Engineer: What surface of the target does this binder cover?

Analyst: A mostly helical one, with one short stretch of loop. Greasy side chains form its middle, and acidic and basic ones are scattered around them. The target is a nucleotidyltransferase from the Microgenomates group, possibly one domain of the full protein. The binder is a small protein that lays two helices across that surface.

Engineer: Here are the two starting sequences.
Target: MTYVDRLTELKKALGRLKEAIPEVQNQLEKDGAIQRFEFVFELVWKTLKDYAEDRGRFDGASPKDAFRVAADLGLIDNPLIWFDFLKNRNEATHLYNEQKAEEIFLQIPDFIVSVENLISKISKA
Starting binder: QKLKSSSEFDGVKDTVVYLKPIYEKLLERAKEQAEKSNSPSYSAYYQRVKKAREKFIEKYINQ

Predicted complex (target, then binder):
């Protein structure tokens, strides 16, 4: 029940992120897309946490713990990709560097596709 | 004309098709900026966009 509510929020937030990406034309819009990436990232690992807890499989407290359990459960193929997304999310919260913001923005489409694949795996499990 | 409903992007393949043109647009803009400027930062950005596009295509399109 709890992870299903979180999954619904995740799908909604992902849709908003997908809609924002083609519209980015300036720095303000880029920063907005990065904020949406951060929010979607939060919902991803919390959805995985709720999913794993529902099955008695979560005893951690961090996004890395959630990704490791998700890999054990077959929901993600490669947790290292998700550790890279975590690094981007952590760097996004302290951005004073336009070059780093550009790098994070350029990786958002890969993140979106990765989340879509995860949602598909959760929905079939 | 380029806006799509969230229901049209539920699948992984549909999402890849939706997102690929974003890189083409970004690459075109970055190339123009790099060509109009002697700035090393614009040239470096163009190379980053080019690499990001190549990685996306290799990962999700050239399978």
């Amino acid at each position: 029940m709890t992870y299903v509510d979180r999954l619904t929020e995740l799908k909604k937030a992902l849709g908003r992120l997908k809609e924002a990406i083609p519209e980015v034309q300036n720095q303000l819009e880029k920063d907005g897309a990065i904020q949406r990436f951060e929010f979607v990232f939060e919902l991803v690992w919390k959805t995985l946490k709720d999913y794993a807890e529902d099955r008695g499989r979560f005893d951690g407290a961090s996004p890395k713990d959630a990704f490791r359990v998700a890999a054990d459960l077959g929901l993600i193929d490669n947790p290292l990709i998700w550790f890279d997304f975590l690094k981007n999310r952590n760097e996004a919260t302290h951005l004073y560097n336009e070059q780093k913001a550009e790098e994070i923005f350029l990786q958002i489409p890969d993140f979106i596709v990765s989340v879509e694949n995860l949602i598909s795996k959760i929905s079939k499990a | 004309q380029k806006l799509k409903s969230s229901s049209e992007f539920d699948g992984v393949k549909d999402t890849v098709v939706y997102l690929k043109p974003i890189y083409e647009k970004l690459l075109e803009r970055a190339k123009e900026q790099a060509e109009k400027s002697n700035s090393p930062s614009y040239s470096a950005y163009y190379q980053r966009v080019k690499k990001a596009r190549e990685k996306f295509i290799e990962k999700y399109i050239n399978q």

Analyst: One caution first: every structure and every binding outcome discussed here is a computer prediction, not a laboratory measurement.

In the starting model, the binder's helix 1 runs along the target's K18, P22, P109, I112, V113 and E116. Y18 and L19 sit near the middle of that helix, and R29 reaches the loop at V24. Helix 2 brings F56 onto P109 and V113, with K59 and Y60 beside the acidic D110. Each trial changes the working design, which is replaced only when a variant is predicted to bind better.

Engineer: Trial 1 is Y18→D, in helix 1. Which way does binding move?

Analyst: Binding deteriorates, and the predicted drop is large. The working design stays as it is. Y18 rests on the target's K18 and P22, and its side chain hydrogen-bonds to the backbone of K18. D18 holds no lasting contact with the target, although the binder's Y45 gains a hydrogen bond to E102. Aspartate is probably too small to replace tyrosine's broad ring against P22.

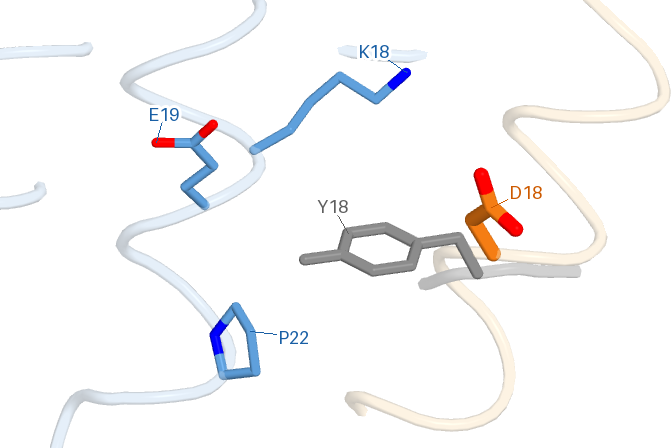
Close-up of Y18→D, with the old side chain in gray, the new one in orange and the target's K18, E19 and P22 in blue. In every panel, a dashed line is a polar contact in that particular model; the text goes by what most predictions agree on, which may be fewer bonds.

Engineer: Trial 2 is T15→K, one helical turn earlier. Does it help, hurt or do nothing?

Analyst: It hurts, with a large predicted loss, so T15 stays. Threonine hydrogen-bonds to the target's K18 and lies against E116. With lysine, the model can't settle on a reliable placement, so there are no new contacts to read. A likely problem is that lysine brings a second positive charge close to K18, where threonine offered a small neutral partner.

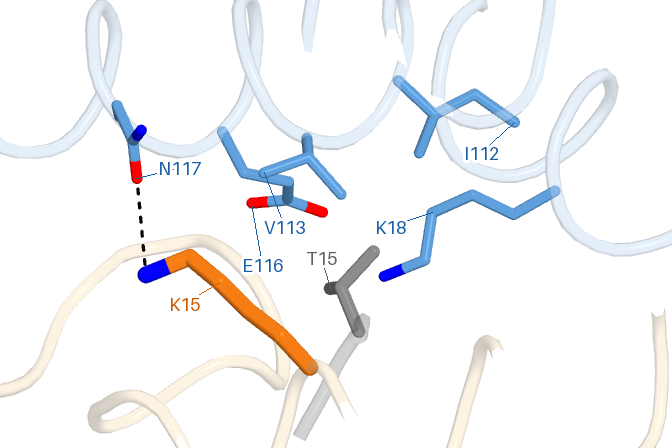
Close-up of T15→K, with the target's K18, I112, V113, E116 and N117.

Engineer: Trial 3 is D10→H, near the start of helix 1. Does it make the binder weaker?

Analyst: Yes, weaker by a plain margin in the prediction, and D10 is kept. Neither aspartate nor histidine has a steady contact with the target, so the substitution itself explains little. The changes are elsewhere: V16 loses V113, and F56 loses both P109 and V113. In exchange, R29 settles on Q25, Q33 hydrogen-bonds to the backbone of Q25, and Y45 rests on K30. The lost greasy contacts may outweigh the gains, but why position 10 would cause this is unclear.

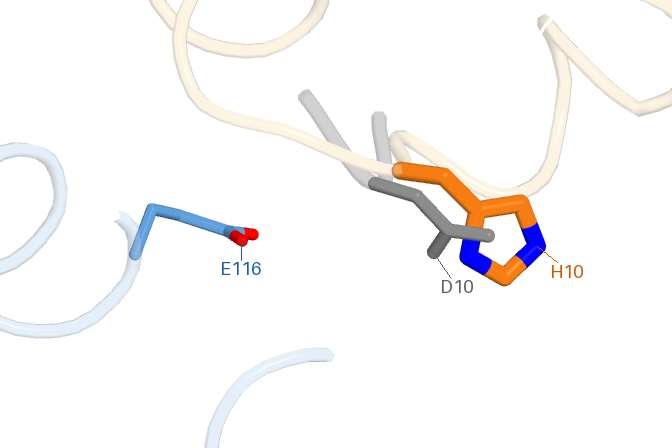
Close-up of D10→H, with the target's E116.

Engineer: Trial 4 pairs F9→Y with L19→D, both in helix 1. Up, down or flat?

Analyst: Down, and far down, as modelled. Neither substitution is carried forward. F9 had no steady contact to lose, while L19 packs against the target's P109 and I112. The variant has no trustworthy pose to compare. A charged aspartate is a poor match for those greasy neighbors, which makes L19→D the natural suspect, but the pair was not tested separately.

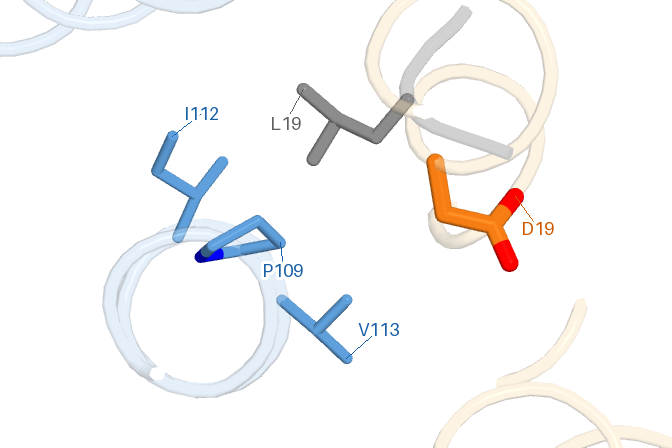
Close-up of L19→D, with the target's P109, I112 and V113.

Engineer: Trial 5 is Y60→N, near the end of helix 2. What direction does binding take?

Analyst: No directional change is predicted, so the working design keeps Y60. Tyrosine hydrogen-bonds to D110 and packs on D110 and V113. Asparagine keeps the hydrogen bond and the V113 contact. Around it, Y45 gains a hydrogen bond to E102 and F56 touches D110, while R29 loses its bond to the backbone of V24. Asparagine is smaller but still polar, which probably lets it go on serving D110.

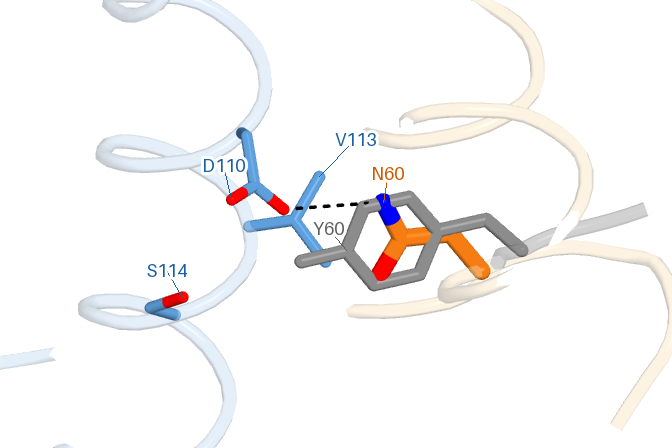
Close-up of Y60→N, with the target's D110, V113 and S114.

Engineer: Trial 6 combines T15→I with Y60→K, one in each helix. How do you rate it?

Analyst: It hurts, and the computed loss is large. Both original residues stay. The model gives no dependable position for either new side chain. Isoleucine can't repeat threonine's side-chain hydrogen bond to the target's K18, which may be part of the cost. Lysine at 60 would at least suit the charge of D110, but this trial can't divide the blame.

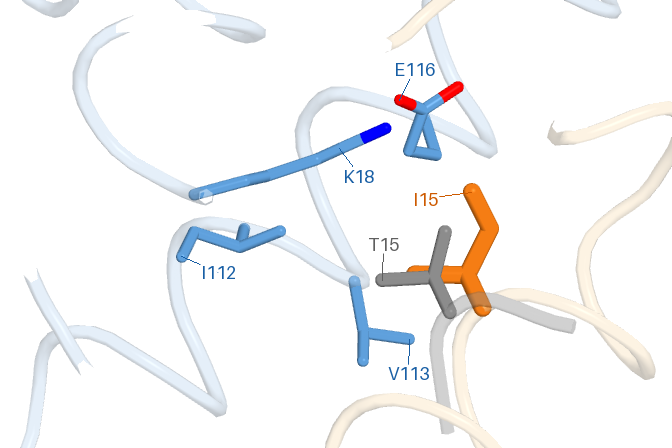
Close-up of T15→I, with the target's K18, I112, V113 and E116.

Engineer: Trial 7 is I22→A with Y23→A, neighbors in helix 1. Is the result a weaker binder?

Analyst: Yes, much weaker by prediction, and the working design is unchanged. The binder's I22 packs on the target's I21 and P22. Y23 covers P109 and hydrogen-bonds to the backbone of L106. The double variant gives no clear pose. Two alanines remove a lot of side-chain bulk at once, a plausible cause, though the trial doesn't show which loss matters more.

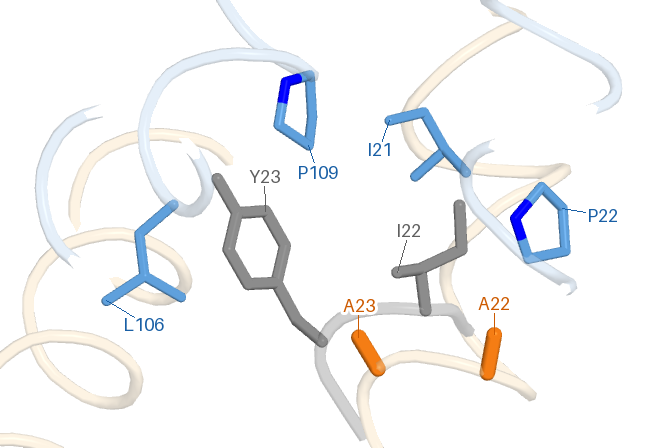
Close-up of I22→A and Y23→A, laid onto the earlier design's pose, with the target's I21, P22, L106 and P109.

Engineer: Trial 8 joins V16→Y and L19→T, again in helix 1. Up, down or flat?

Analyst: Down, by a wide predicted margin, so neither is kept. V16 sits on the target's V113, and L19 on P109 and I112. The modelled variant doesn't dock in a way that can be trusted, so the new contacts are unknown. Threonine is smaller and more polar than leucine, a likely handicap beside I112. Tyrosine's extra size at 16 could matter as well, and the two effects can't be separated.

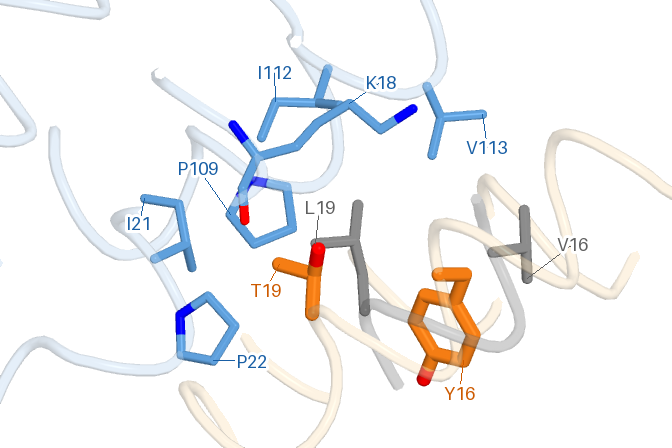
Close-up of V16→Y and L19→T, laid onto the earlier design's pose, with the target's K18, I21, P22, P109, I112 and V113.

Engineer: Trial 9 is F56→V, in helix 2. Which way does binding go?

Analyst: It deteriorates, and the predicted fall is large. F56 stays. Phenylalanine spreads over the target's P109 and V113. No reliable pose emerges for the valine variant. Valine is greasy too, so the likely shortfall is size: it lacks the ring that covers both residues. This substitution was made alone, so the loss belongs to position 56.

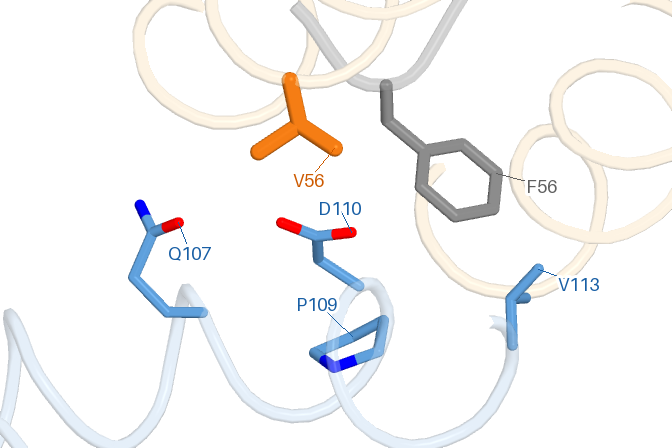
Close-up of F56→V, with the target's Q107, P109, D110 and V113.

Engineer: Trial 10 is V12→M, in the first half of helix 1. Helpful, harmful or neutral?

Analyst: Harmful, to a plain degree in the prediction, so V12 remains. Valine lies against the target's E116 and N117. Methionine keeps N117 but trades E116 for V113. On paper that looks like a fair exchange, and the contacts don't really explain the loss. Methionine's longer, more flexible chain may be harder to hold in place.

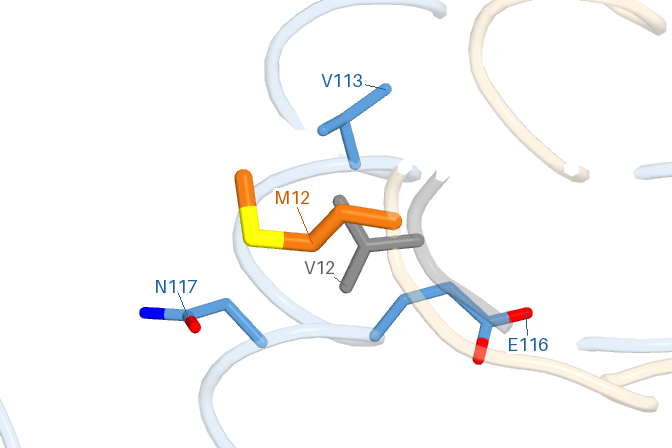
Close-up of V12→M, with the target's V113, E116 and N117.

Engineer: Trial 11 puts Y18→E together with L19→I. Does this weaken the binder?

Analyst: Yes, it is expected to be far weaker, and both original residues are retained. The model finds no firm placement for the new side chains, so Y18's hold on the target's K18 and P22 can't be shown to survive. Like aspartate in trial 1, glutamate has no aromatic ring to lay on P22. That earlier single substitution was enough for a large predicted loss, so position 18 may explain this one. The share due to L19→I is unknown.

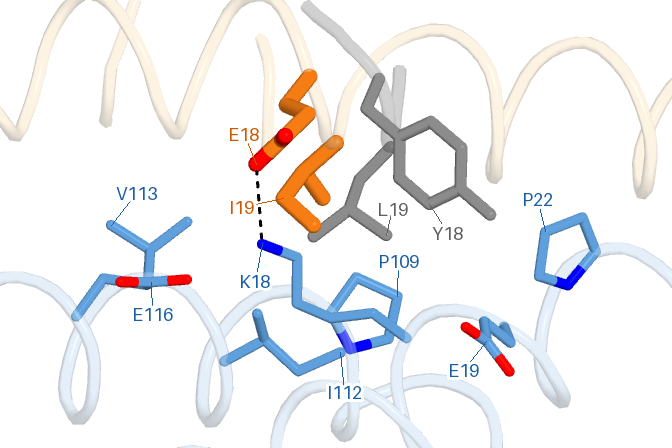
Close-up of Y18→E and L19→I, with the target's K18, E19, P22, P109, I112, V113 and E116.

Engineer: Trial 12 is K4→Y, in the loop before helix 1, with R48→Y in helix 2. Up, down or flat?

Analyst: Flat, as far as the prediction can tell, and neither is adopted. Position 4 has no steady contact before or after. At 48, arginine packs on the target's Q99, while tyrosine moves to E103 and L106. Y45 also gains a hydrogen bond to E102. Tyrosine's ring probably finds enough greasy surface on L106 to make up for the arginine contact.

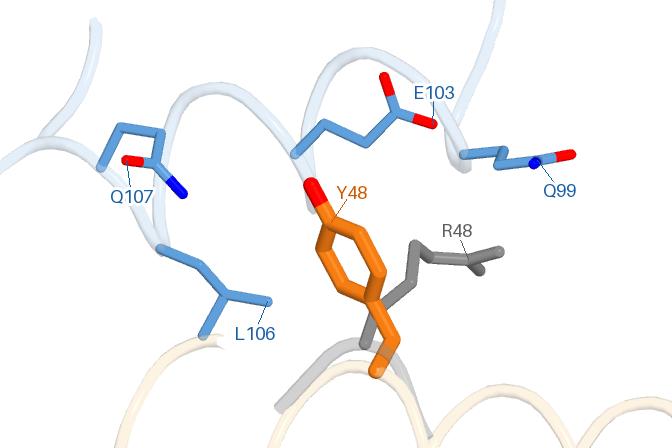
Close-up of R48→Y, with the target's Q99, E103, L106 and Q107.

Engineer: Trial 13 is V16→I, in helix 1. What happens to binding?

Analyst: Binding is predicted to improve, by a plain margin. V16→I is carried forward, and the working design now has I16. Valine and isoleucine both pack on the target's V113. Isoleucine is slightly larger and just as greasy, so it probably fills the space there better. The binder's R29 also comes to rest on Q25.

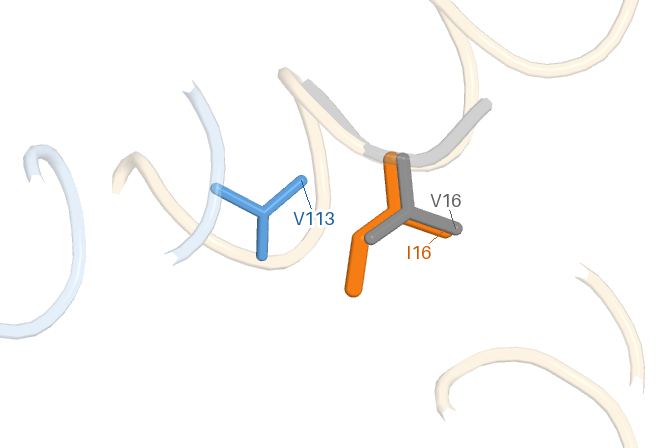
Close-up of V16→I, with the target's V113.

Engineer: Trial 14 adds I22→L in helix 1 and F56→Y in helix 2 to that design. What is the rating?

Analyst: It hurts, plainly but not drastically, in the computed comparison. The working design keeps I22 and F56. Leucine at 22 stays on the target's I21 but swaps P22 for P109. Tyrosine at 56 keeps P109 and loses V113. The added hydroxyl makes tyrosine more polar than phenylalanine, which may suit V113 less well. The trial leaves open which substitution costs more.

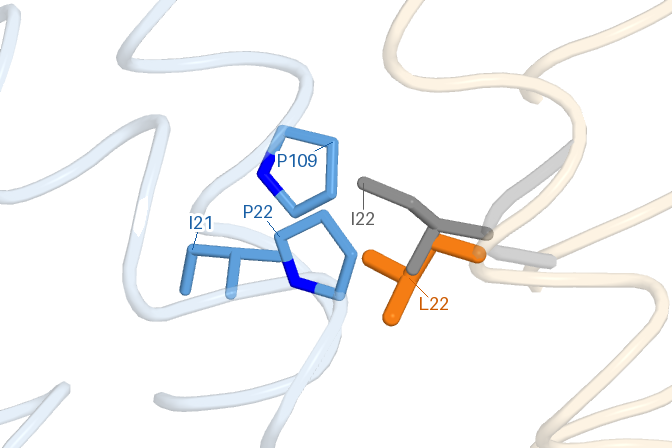
Close-up of I22→L, with the target's I21, P22 and P109.

Engineer: Trial 15 is R48→N, in helix 2. Is the binder weaker for it?

Analyst: Yes, plainly weaker in the prediction, so R48 stays. In the working design, arginine packs on the target's Q99 and forms a salt bridge with E102. Asparagine keeps only a hydrogen bond to E102, and elsewhere Y18 loses P22. Asparagine is shorter and uncharged, so it likely gives up both reach and charge attraction. Tyrosine at this position, in trial 12, had a ring to offer instead.

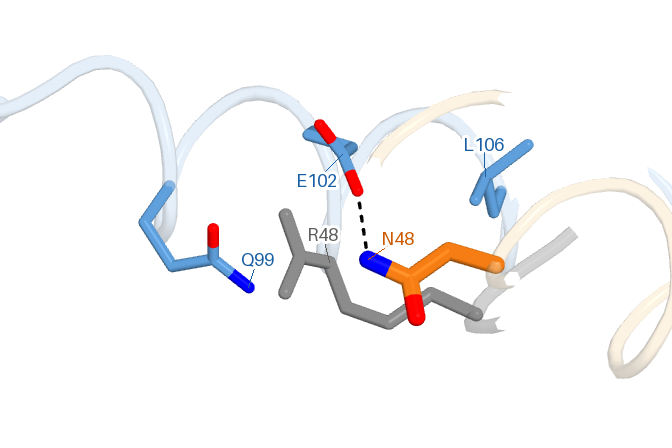
Close-up of R48→N, with the target's Q99, E102 and L106.

Engineer: Trial 16 is Y23→K, in helix 1. Up, down or flat?

Analyst: Down, by a plain predicted margin, and Y23 is kept. Tyrosine hydrogen-bonds to the backbone of the target's L106 and covers P109. Lysine only grazes those two residues. Helix 2 loosens as well: A52 loses L106, F56 loses V113, and K59 loses its salt bridge with D110. Lysine has no aromatic ring to set against P109, which probably starts the trouble.

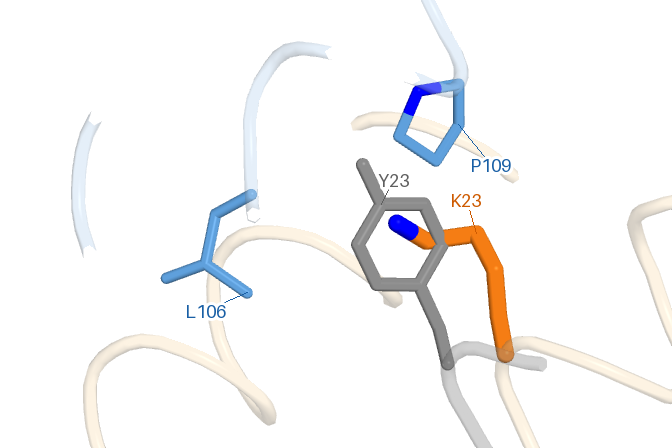
Close-up of Y23→K, with the target's L106 and P109.

Engineer: Trial 17 tries I22→A again, now with A52→Y in helix 2. Which direction?

Analyst: Binding is predicted to improve plainly, so both substitutions enter the working design beside I16. A22 keeps the target's P22 but gives up I21. Y52 holds L106, as alanine did, and adds Q107. Nearby, K25 forms a salt bridge with E23, R29 hydrogen-bonds to the backbone of P22, and Q33 to that of Q25. Y18 loses its hydrogen bond to the backbone of K18. Tyrosine's larger surface at 52 is a likely contributor, but the benefit belongs to the pair.

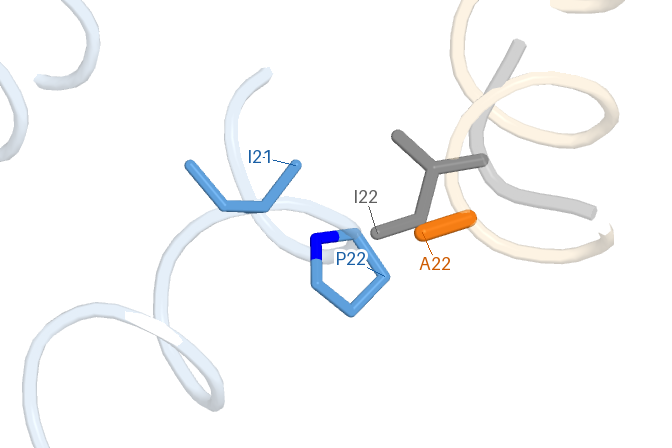
Close-up of I22→A, with the target's I21 and P22.

Engineer: Trial 18 combines F9→H and L19→V, both in helix 1. Help, hurt or neutral?

Analyst: It hurts, and the predicted loss is large, so neither is carried forward. H9 makes only a passing contact with the target's K124. V19 keeps P109 and I112 but loses I21, which A22 picks up. Y18 loses P22, Q33 loses the backbone of Q25, and Y45 loses K30. Valine is shorter than leucine, which may explain the lost reach to I21, but the two substitutions were not separated.

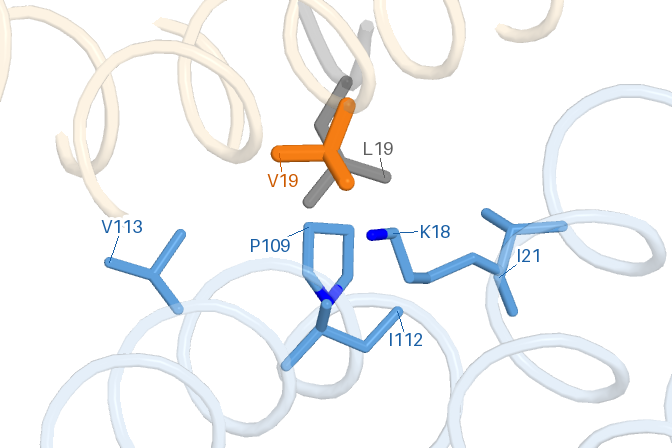
Close-up of L19→V, with the target's K18, I21, P109, I112 and V113.

Engineer: Which design stands at the end?

Analyst: The one from trial 17, carrying V16→I, I22→A and A52→Y. It is predicted to bind far better than the starting design, and its modelled interface is confident. Whether it binds in reality is unknown.
Final binder: QKLKSSSEFDGVKDTIVYLKPAYEKLLERAKEQAEKSNSPSYSAYYQRVKKYREKFIEKYINQ

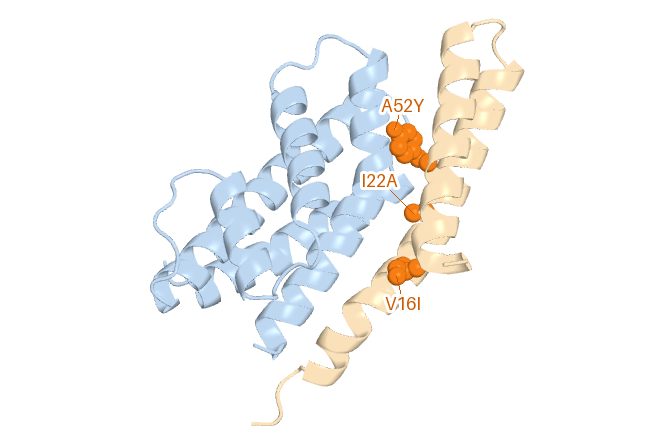
The whole final complex, with the target in pale blue, the binder in pale orange and the side chains that differ from the start as orange spheres.

Engineer: So what does this target want from a binder?

Analyst: The predictions favor a greasy, well-filled center with matched polar groups around it. On helix 1, position 16 favors isoleucine against V113. Position 18 favors tyrosine over K18 and P22, and an acid there should be avoided. Position 23 also favors tyrosine, for P109 and the backbone of L106. Position 15 favors threonine, small and able to hydrogen-bond. Lysine failed there alone, and isoleucine failed only in a pair.

Leucine looks best at 19, facing I21, P109 and I112, but every replacement came with a second substitution, so that lesson is tentative. Alanine at 22 is acceptable alongside Y52, though not alongside A23.

On helix 2, position 56 favors phenylalanine across P109 and V113, and shrinking it to valine is costly. Tyrosine at 52 looks useful over L106 and Q107, with the doubt that it arrived together with A22. Position 48 favors a side chain with reach: arginine for Q99 and E102, or perhaps tyrosine for L106, but not asparagine. Position 60 needs a polar partner for D110, and tyrosine and asparagine serve about equally.

Even residues that don't touch the target deserve care, since D10→H was predicted to weaken binding without a contact of its own.